User: The target is the FimD/PapC C-terminal domain-containing protein from Enterobacterales.
Target sequence: MPDNAEAVQSTQYATLTEGAIGYRKFNVIEGQKILATITLADNSYPPFGASVTNKSNKEVGIVSDKGFVYLAGINPLESLDVLWGDDTRCHIQLPEKIDGTMANVMLLPCK
Starting binder, a 75-residue minibinder: SAVRETFPLPPITLDDGTVIEMKLRIRQDGDEEVPELLAAALHGGEVIYVSDARVRSFADLREALFRIRDEVRAR

Structure prediction before any mutation:
């Protein structure tokens, strides 16, 4: 089972350096997949359609109703941003243990 | 075409109590895998709307989420 970054890195460069890089296949996303609820500091939610991105500017989720989000391609301790509108954003610090399911949705504060 | 994988998604709940249940399904279409967003809206225990949409990216998913919510609201 390859877990080194070199194979991922070369595929990334070959497919992501051009105008076609906006197209990503869900079914081949590496990393973990979880269900989560994102909350803001005032206990409200990011708006429906807000984008969740990682430090590589890859989109890893879209916020639906009540802060619910399907996150894919995330890793422990990773930093994420939630973005909406022109300039509104908040930050999520993922914990070391990531385990969100439909029965036990993970709560993620966004600051 | 064969279904290879299905992921449940959190529902959308509208103010009138309508619940839009959703899932991602990976379907084999010829030689390629095609992710789809499946949705069914339920009101009073009755299915009042169904939809499927091909979603090849998070941008496609965003568009489908807005469309489904808006179409159900318009009913």
């Amino acid at each position: 089972m390859p877990d080194n970054a070199e194979a991922v890195q070369s595929t990334q460069y070959a497919t992501l350096t051009e105008g076609a890089i906006g197209y990503r296949k869900f079914n081949v996303i590496e990393g973990q997949k979880i269900l989560a609820t994102i909350t803001l500091a005032d206990n409200s939610y990011p708006p429906f359609g807000a984008s969740v991105t990682n430090k590589s500017n890859k989109e890893v989720g879209i916020v639906s109703d009540k802060g619910f989000v399907y996150l894919a391609g995330i890793n422990p301790l990773e930093s994420l941003d939630v973005l909406w509108g022109d300039d509104t954003r908040c930050h999520i610090q993922l914990p070391e243990k990531i385990d969100g399911t439909m029965a036990n949705v993970m709560l993620l504060p966004c600051k | 075409s064969a279904v290879r994988e299905t992921f449940p998604l959190p529902p959308i709940t509208l103010d009138d109590g309508t619940v839009i249940e959703m899932k991602l399904r990976i379907r084999q279409d010829g030689d390629e895998e095609v992710p789809e967003l499946l949705a069914a809206a339920l009101h009073g225990g009755e299915v009042i709307y169904v939809s499927d949409a091909r979603v090849r990216s998070f941008a496609d998913l965003r568009e489908a989420l807005f469309r489904i919510r808006d179409e159900v609201r318009a009913r």
Every structure and binding effect discussed here is a model's reasonable guess, not a measurement. Which direction does the affinity for the target move with R4→K + I26→L in the binder?

Expert: Upward, by prediction, and plainly so. Binder residue 4, on strand 1, has no steady contact with the target as R or as K. Binder residue 26, on strand 3, has none as I, while L26 just reaches the target's N27. That light touch hardly explains the gain, and the two changes aren't separated. Both carry forward into the baseline.

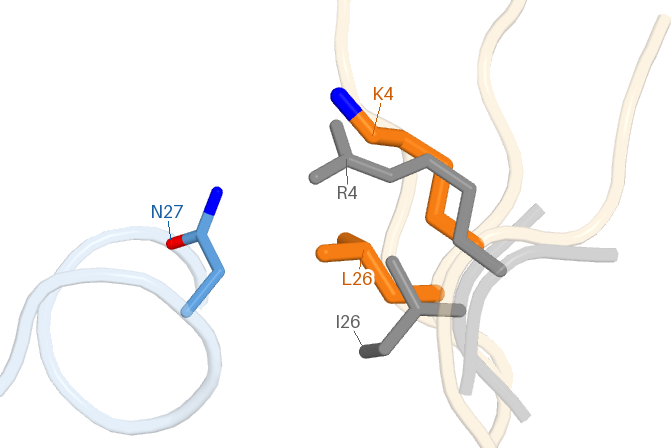
R4→K + I26→L, with the old side chains in gray, the new ones in orange and the target's N27 in blue. The close-ups each come from a single predicted structure, whose polar contacts are dashed; the text counts only contacts that most of the models share.

User: Next candidate: R56→E + L65→Q. Could this pair cost the binder some of its grip on the target?

Expert: Yes, the predicted grip loosens greatly. In the baseline, R56 sits in a loop and pairs backbone to backbone with the target's Y23, while L65, on helix 1, packs against the target's F48 and I62. The model finds no dependable placement for the new candidate, so its contacts can't be read. One likely factor is that Q65 puts a polar group where a greasy one met F48 and I62, but R56→E may share the blame. The baseline stays.

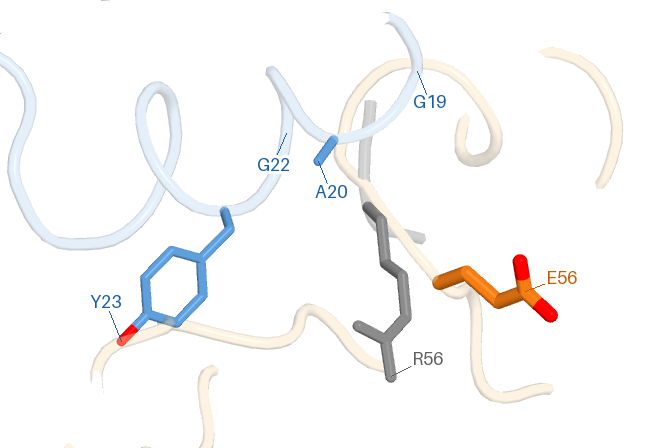
R56→E, laid onto the earlier design's pose, near the target's G19, A20, G22 and Y23.

User: What is the expected binding outcome of E5→P + S57→L?

Expert: Probably much diminished binding. E5, on the binder's strand 1, forms a salt bridge with the target's K33; S57, in a loop, has no steady contact. Proline carries no charge, so it can't keep that salt bridge, which may be part of the problem. The complex is no longer predicted with confidence, and the pair was not split, so S57→L can't be cleared. Neither change is kept.

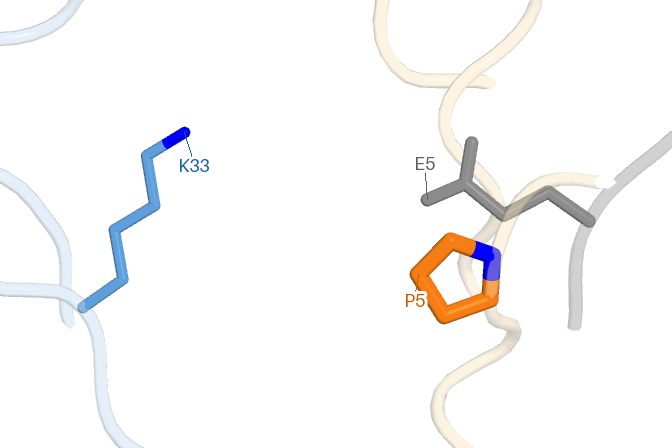
E5→P beside the target's K33.

User: Which direction does the affinity move with R56→K + R62→Q?

Expert: Downward, and the predicted drop is large. R62, on helix 1, does three jobs in the baseline: its side chain hydrogen-bonds to the backbone of the target's G49, it forms a salt bridge with the target's E59, and it packs against I62. Glutamine is neutral, so the salt bridge to E59 can't survive, a plausible contributor. R56→K keeps the positive charge, but it came along too, and no trustworthy pose shows what either does. The baseline keeps both arginines.

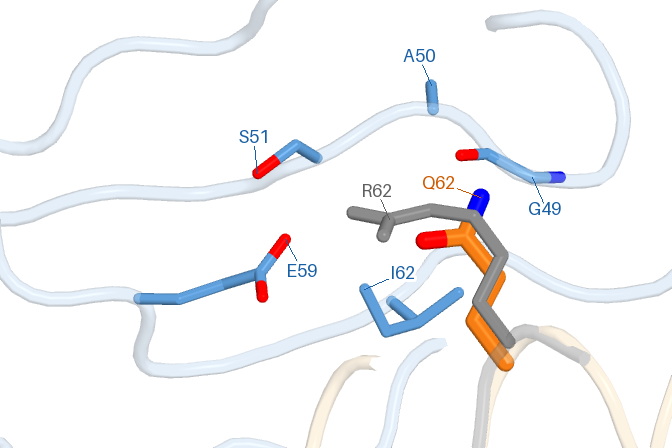
R62→Q, laid onto the earlier design's pose, near the target's G49, A50, S51, E59 and I62.

User: Could L26→F + F58→L cost the binder some of its grip?

Expert: Yes, the grip is predicted to loosen severely. F58, on helix 1, lies against the target's F26, E59, V60, G61, I62 and Y70, a wide patch for one side chain. L26 on strand 3 only grazes N27. Leucine is smaller than phenylalanine and has no ring, so it probably covers that patch less well. This candidate alone can't say which change hurts more, and its pose is unreliable. The baseline is unchanged.

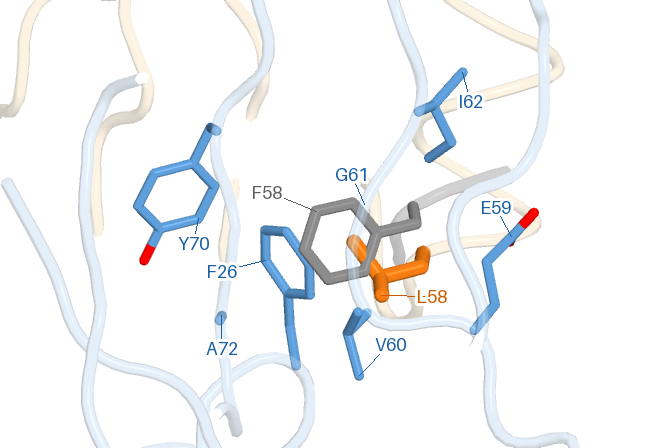
F58→L among the target's F26, E59, V60, G61, I62, Y70 and A72.

User: What is the expected binding outcome of F7→R + L26→I?

Expert: Probably far weaker binding. F7, on strand 1, packs against the target's L35 and Y70 in the baseline. Arginine brings a positive charge to a greasy contact, with the target's own positive K33 nearby, so it looks a poor match. L26→I returns that position to its starting residue, and its share is unknown. The model can't place this binder firmly, and the baseline retains F7 and L26.

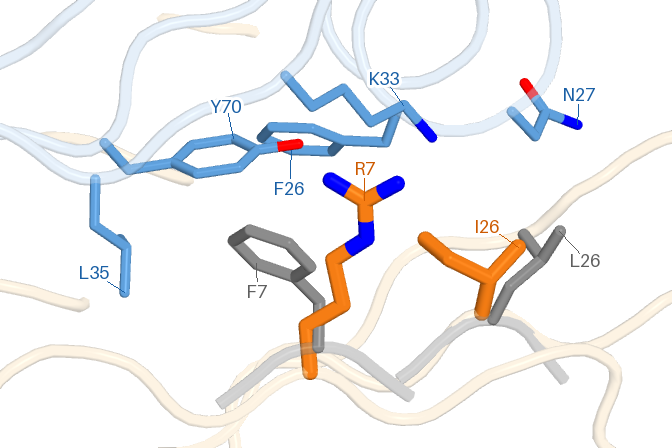
F7→R + L26→I, laid onto the earlier design's pose, near the target's F26, N27, K33, L35 and Y70.

User: Position 65 again, this time by itself: L65→M. Which direction does the affinity move?

Expert: Downward, by a predicted margin that is plain rather than drastic. M65 still packs against the target's F48 and I62 and even adds S64. However, the binder shifts, and its I12 on strand 2 loses its packing against the target's D65. That loss may matter, but the local contacts alone don't account for the result. L65 stays in the baseline.

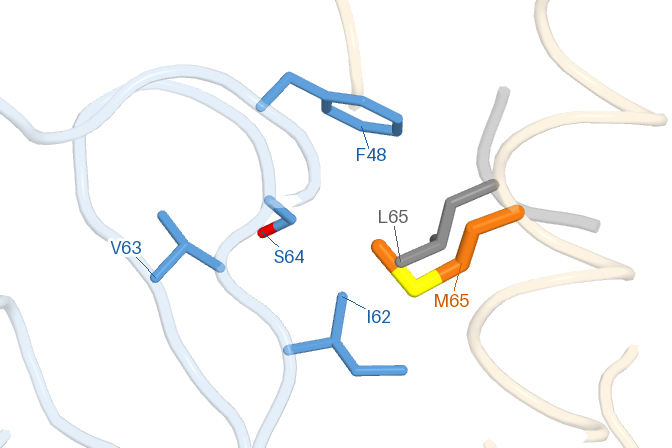
L65→M beside the target's F48, I62, V63 and S64.

User: Could P10→A + F58→W cost the binder some of its grip?

Expert: Yes, a great deal of it, according to the model. P10, in a loop, packs against the target's L35 and F68, and F58 covers the broad patch from F26 to Y70. Alanine offers less surface than proline, while tryptophan is bulkier than phenylalanine, so either could disturb the fit. The two were not tested apart, and the predicted pose is too uncertain to settle it. The baseline keeps P10 and F58.

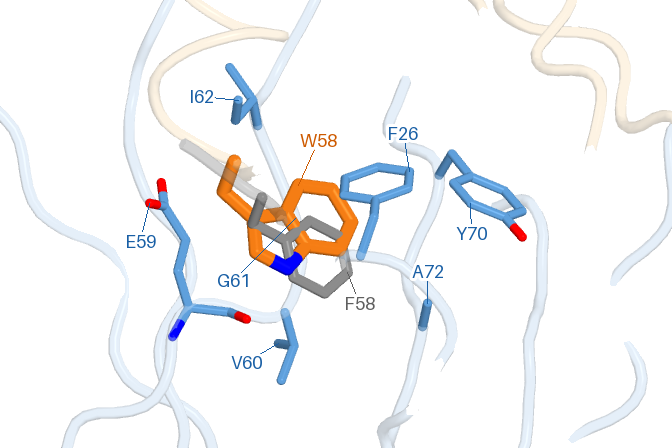
F58→W among the target's F26, E59, V60, G61, I62, Y70 and A72.

User: What is the expected binding outcome of R69→W?

Expert: Probably much diminished binding. R69, on helix 1, packs against the target's F48. Tryptophan is aromatic and could in principle stack there too, yet the model loses confidence in the whole arrangement. Perhaps the long, charged arginine suits this spot better than a bulky ring. As a single change, this one does carry the blame, and R69 stays.

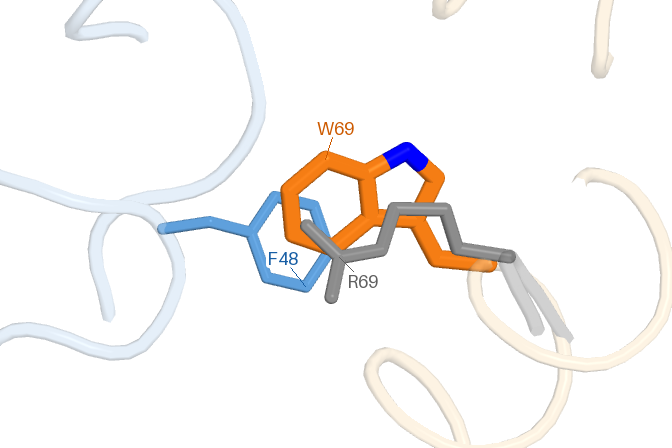
R69→W, laid onto the earlier design's pose, beside the target's F48.

User: Now strand 4 of the binder, with P35→V. Which direction does the affinity move?

Expert: Upward, and the predicted gain is large. P35 packs against the target's Y23; V35 instead meets F26 and I29, both hydrophobic. Nearby, the binder's V55 gains packing on the target's V28, and F58 picks up N27 and V28 while letting go of F26. A greasy, branched side chain probably suits this hydrophobic stretch of the target. V35 joins the baseline.

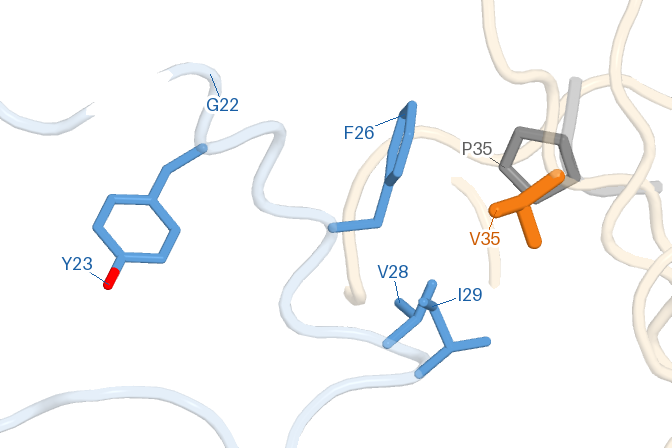
P35→V near the target's G22, Y23, F26, V28 and I29.

User: Could V35→L + L65→Y, made on that new baseline, cost the binder some of its grip?

Expert: No, the grip is predicted to tighten, by a plain margin. L35 keeps the target's F26 and I29 and adds V28. Y65 keeps F48 and I62 and adds S64. Elsewhere, the binder's P8 gains L35 and its L26 gains F26, while F58 drops N27. Larger side chains at both positions may simply fill more of the interface, but the credit can't be divided between them. Both enter the baseline.

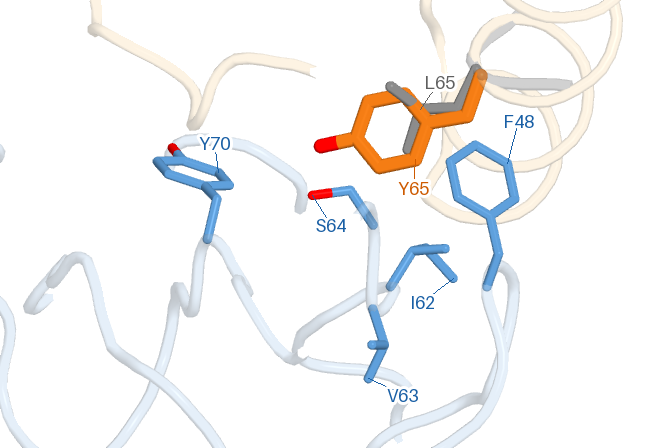
L65→Y beside the target's F48, I62, V63, S64 and Y70.

User: What is the expected binding outcome of F58→L by itself?

Expert: Probably far weaker binding. F58 now packs against the target's V28, E59, V60, G61 and I62. With leucine there, the model again fails to commit to a pose. This time no second change clouds the picture: losing the aromatic ring is damaging on its own, presumably because leucine covers less of the patch. F58 remains.

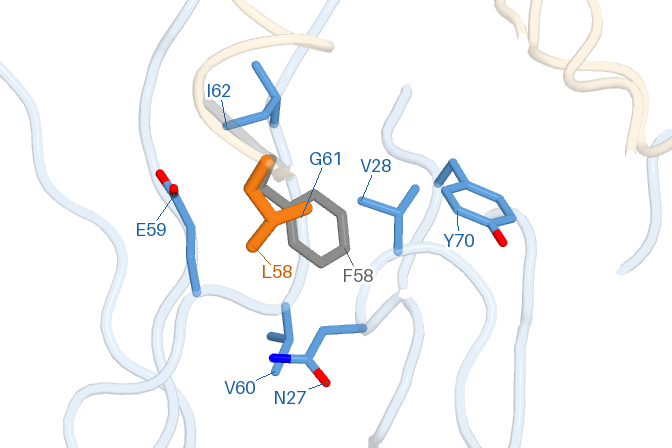
F58→L, laid onto the earlier design's pose, near the target's N27, V28, E59, V60, G61, I62 and Y70.

User: Which direction does the affinity move with L24→V?

Expert: Downward, with a large predicted loss. L24, on strand 3, packs against the target's Y70. Valine is also hydrophobic but shorter, so it may not reach the tyrosine as well. The new pose is too doubtful to confirm that. The baseline keeps L24.

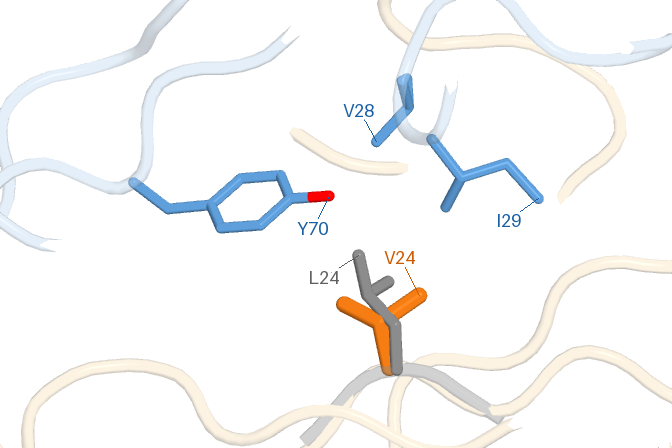
L24→V, laid onto the earlier design's pose, near the target's V28, I29 and Y70.

User: Could F7→M + Y65→W cost the binder some of its grip?

Expert: Yes, heavily, in the model's estimate. F7 packs against the target's I29 and K33 in the current baseline, and Y65 against F48, I62 and S64. Methionine gives up F7's ring, and tryptophan is larger than tyrosine and lacks its hydroxyl; either might upset the fit. Without a reliable pose or separate tests, the fault can't be assigned. Neither change is adopted.

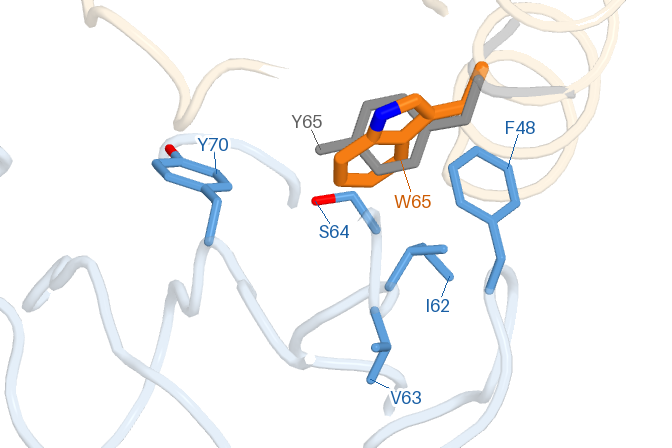
Y65→W, laid onto the earlier design's pose, beside the target's F48, I62, V63, S64 and Y70.

User: What is the expected binding outcome of R69→F?

Expert: Probably much diminished binding. F69 loses the contact with the target's F48 that R69 had, and the binder shifts. Its E5 gives up a salt bridge with the target's R24, and its F7 trades I29 and K33 for L35. New packing by P8 on M102 and L9 on F68 doesn't compensate. As with tryptophan, an uncharged ring seems a poor stand-in for arginine here. R69 stays.

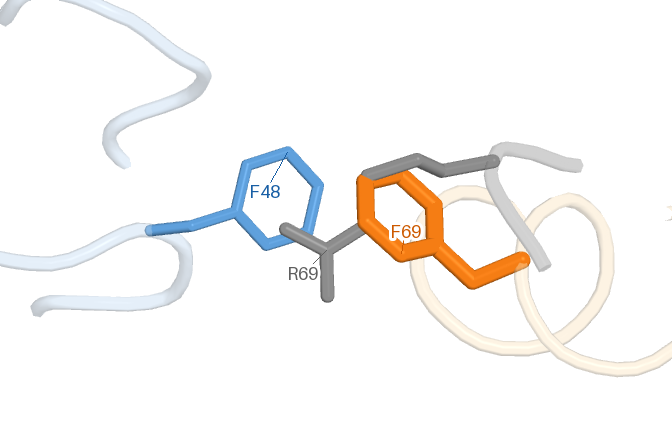
R69→F beside the target's F48.

User: Which direction does the affinity move with Y65→H?

Expert: Downward, by a large predicted step. H65 still packs on the target's F48 but loses I62 and S64. The binder's P8 also releases L35, and its I12 releases D65; a new hydrogen bond from R62 to S51 doesn't make up for this. Histidine is smaller and more polar than tyrosine, which probably suits the greasy I62 less. Y65 is retained.

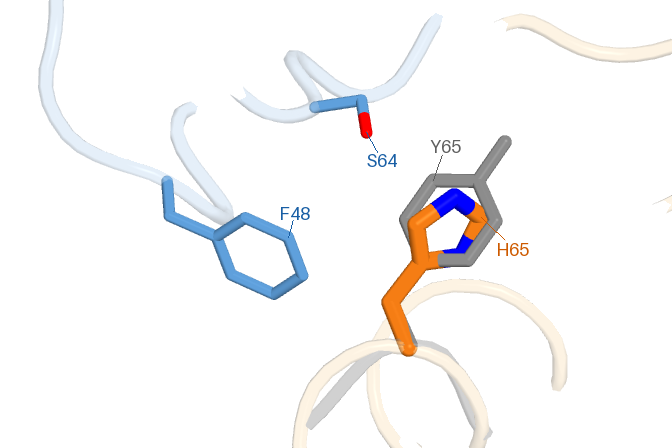
Y65→H, with the old binder laid onto the new pose, beside the target's F48 and S64.

User: Could E33→A cost the binder some of its grip?

Expert: Yes, the predicted loss is large. E33, on strand 4, hydrogen-bonds through its backbone to the target's K25. Alanine has a backbone too, so the missing bond more likely reflects the binder's shifted pose than the lost side chain itself. In that pose E5 swaps its salt bridge from the target's R24 to K33, F7 trades I29 for L35 and Y70, and P8 loses L35. The contacts don't show why removing E33's side chain sets this off. E33 stays.

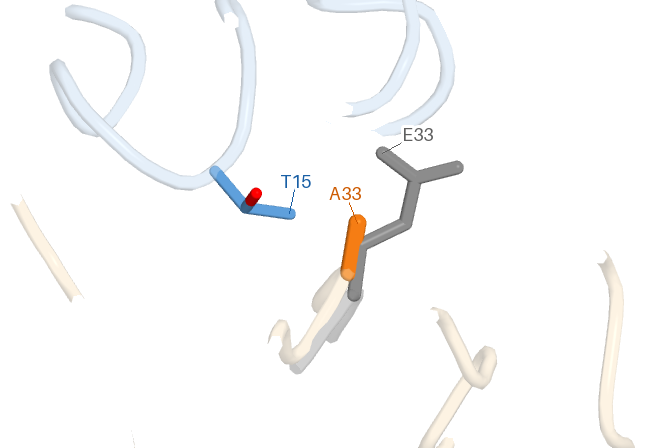
E33→A, with the old binder laid onto the new pose, near the target's T15.

User: What is the expected binding outcome of L26→F alone?

Expert: Probably far weaker binding. L26 packs against the target's F26 and I29, but F26 in the binder holds no steady contact. The pose moves, E5 loses its salt bridge with the target's R24, and F7 swaps I29 and K33 for Y70. The larger ring probably doesn't fit where leucine does. The baseline keeps L26.

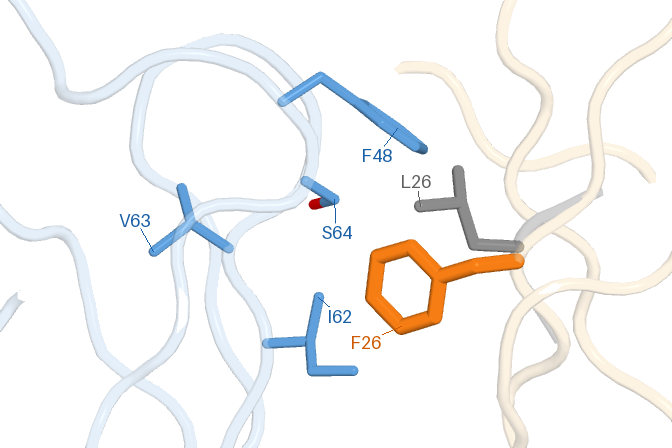
L26→F, with the old binder laid onto the new pose, near the target's F48, I62, V63 and S64.

User: Which design comes out best, then?

Expert: The baseline carrying R4→K, I26→L, P35→L (by way of V) and L65→Y. It is predicted to bind far better than the start, with a confident modelled interface.
Final binder sequence: SAVKETFPLPPITLDDGTVIEMKLRLRQDGDEEVLELLAAALHGGEVIYVSDARVRSFADLREAYFRIRDEVRAR

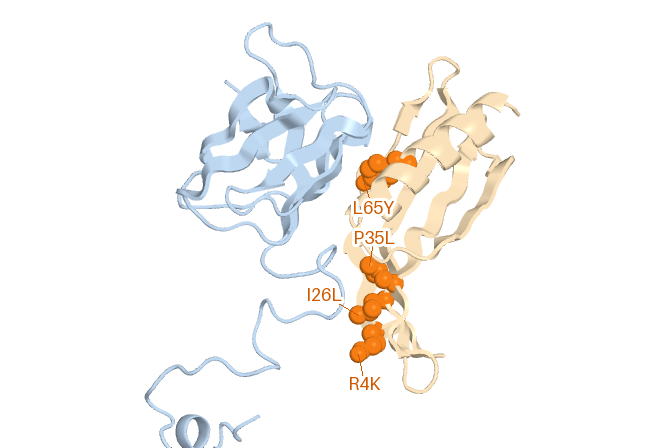
The whole final complex, with the target in pale blue, the binder in pale orange and the side chains that differ from the start as orange spheres.

User: What does this target want from a binder?

Expert: The predictions favor a greasy interface pinned by a few charges. Against the target's F26, V28 and I29, position 35 wants a hydrophobic side chain: valine clearly beats proline, and leucine may add more, though it arrived with Y65. Position 26 favors leucine over phenylalanine. Position 24 wants leucine, not valine, against Y70.

On helix 1, keep F58 over V28 and the E59 to I62 stretch, since leucine fails there alone. Position 65 favors tyrosine by F48, I62 and S64; histidine is much worse, and methionine was worse than the earlier leucine. R69 should stay, as both aromatic replacements fail. R62, bonded to G49 and E59, looks worth keeping, but its only test included another change.

The same doubt covers E5, F7 and P10: keep the acid, the ring and the proline, knowing that each was changed only in company. Keep E33 too, though its role is unexplained. Above all, avoid placing polar or poorly sized side chains against the greasy patches, and be wary of changes that shift the whole binder.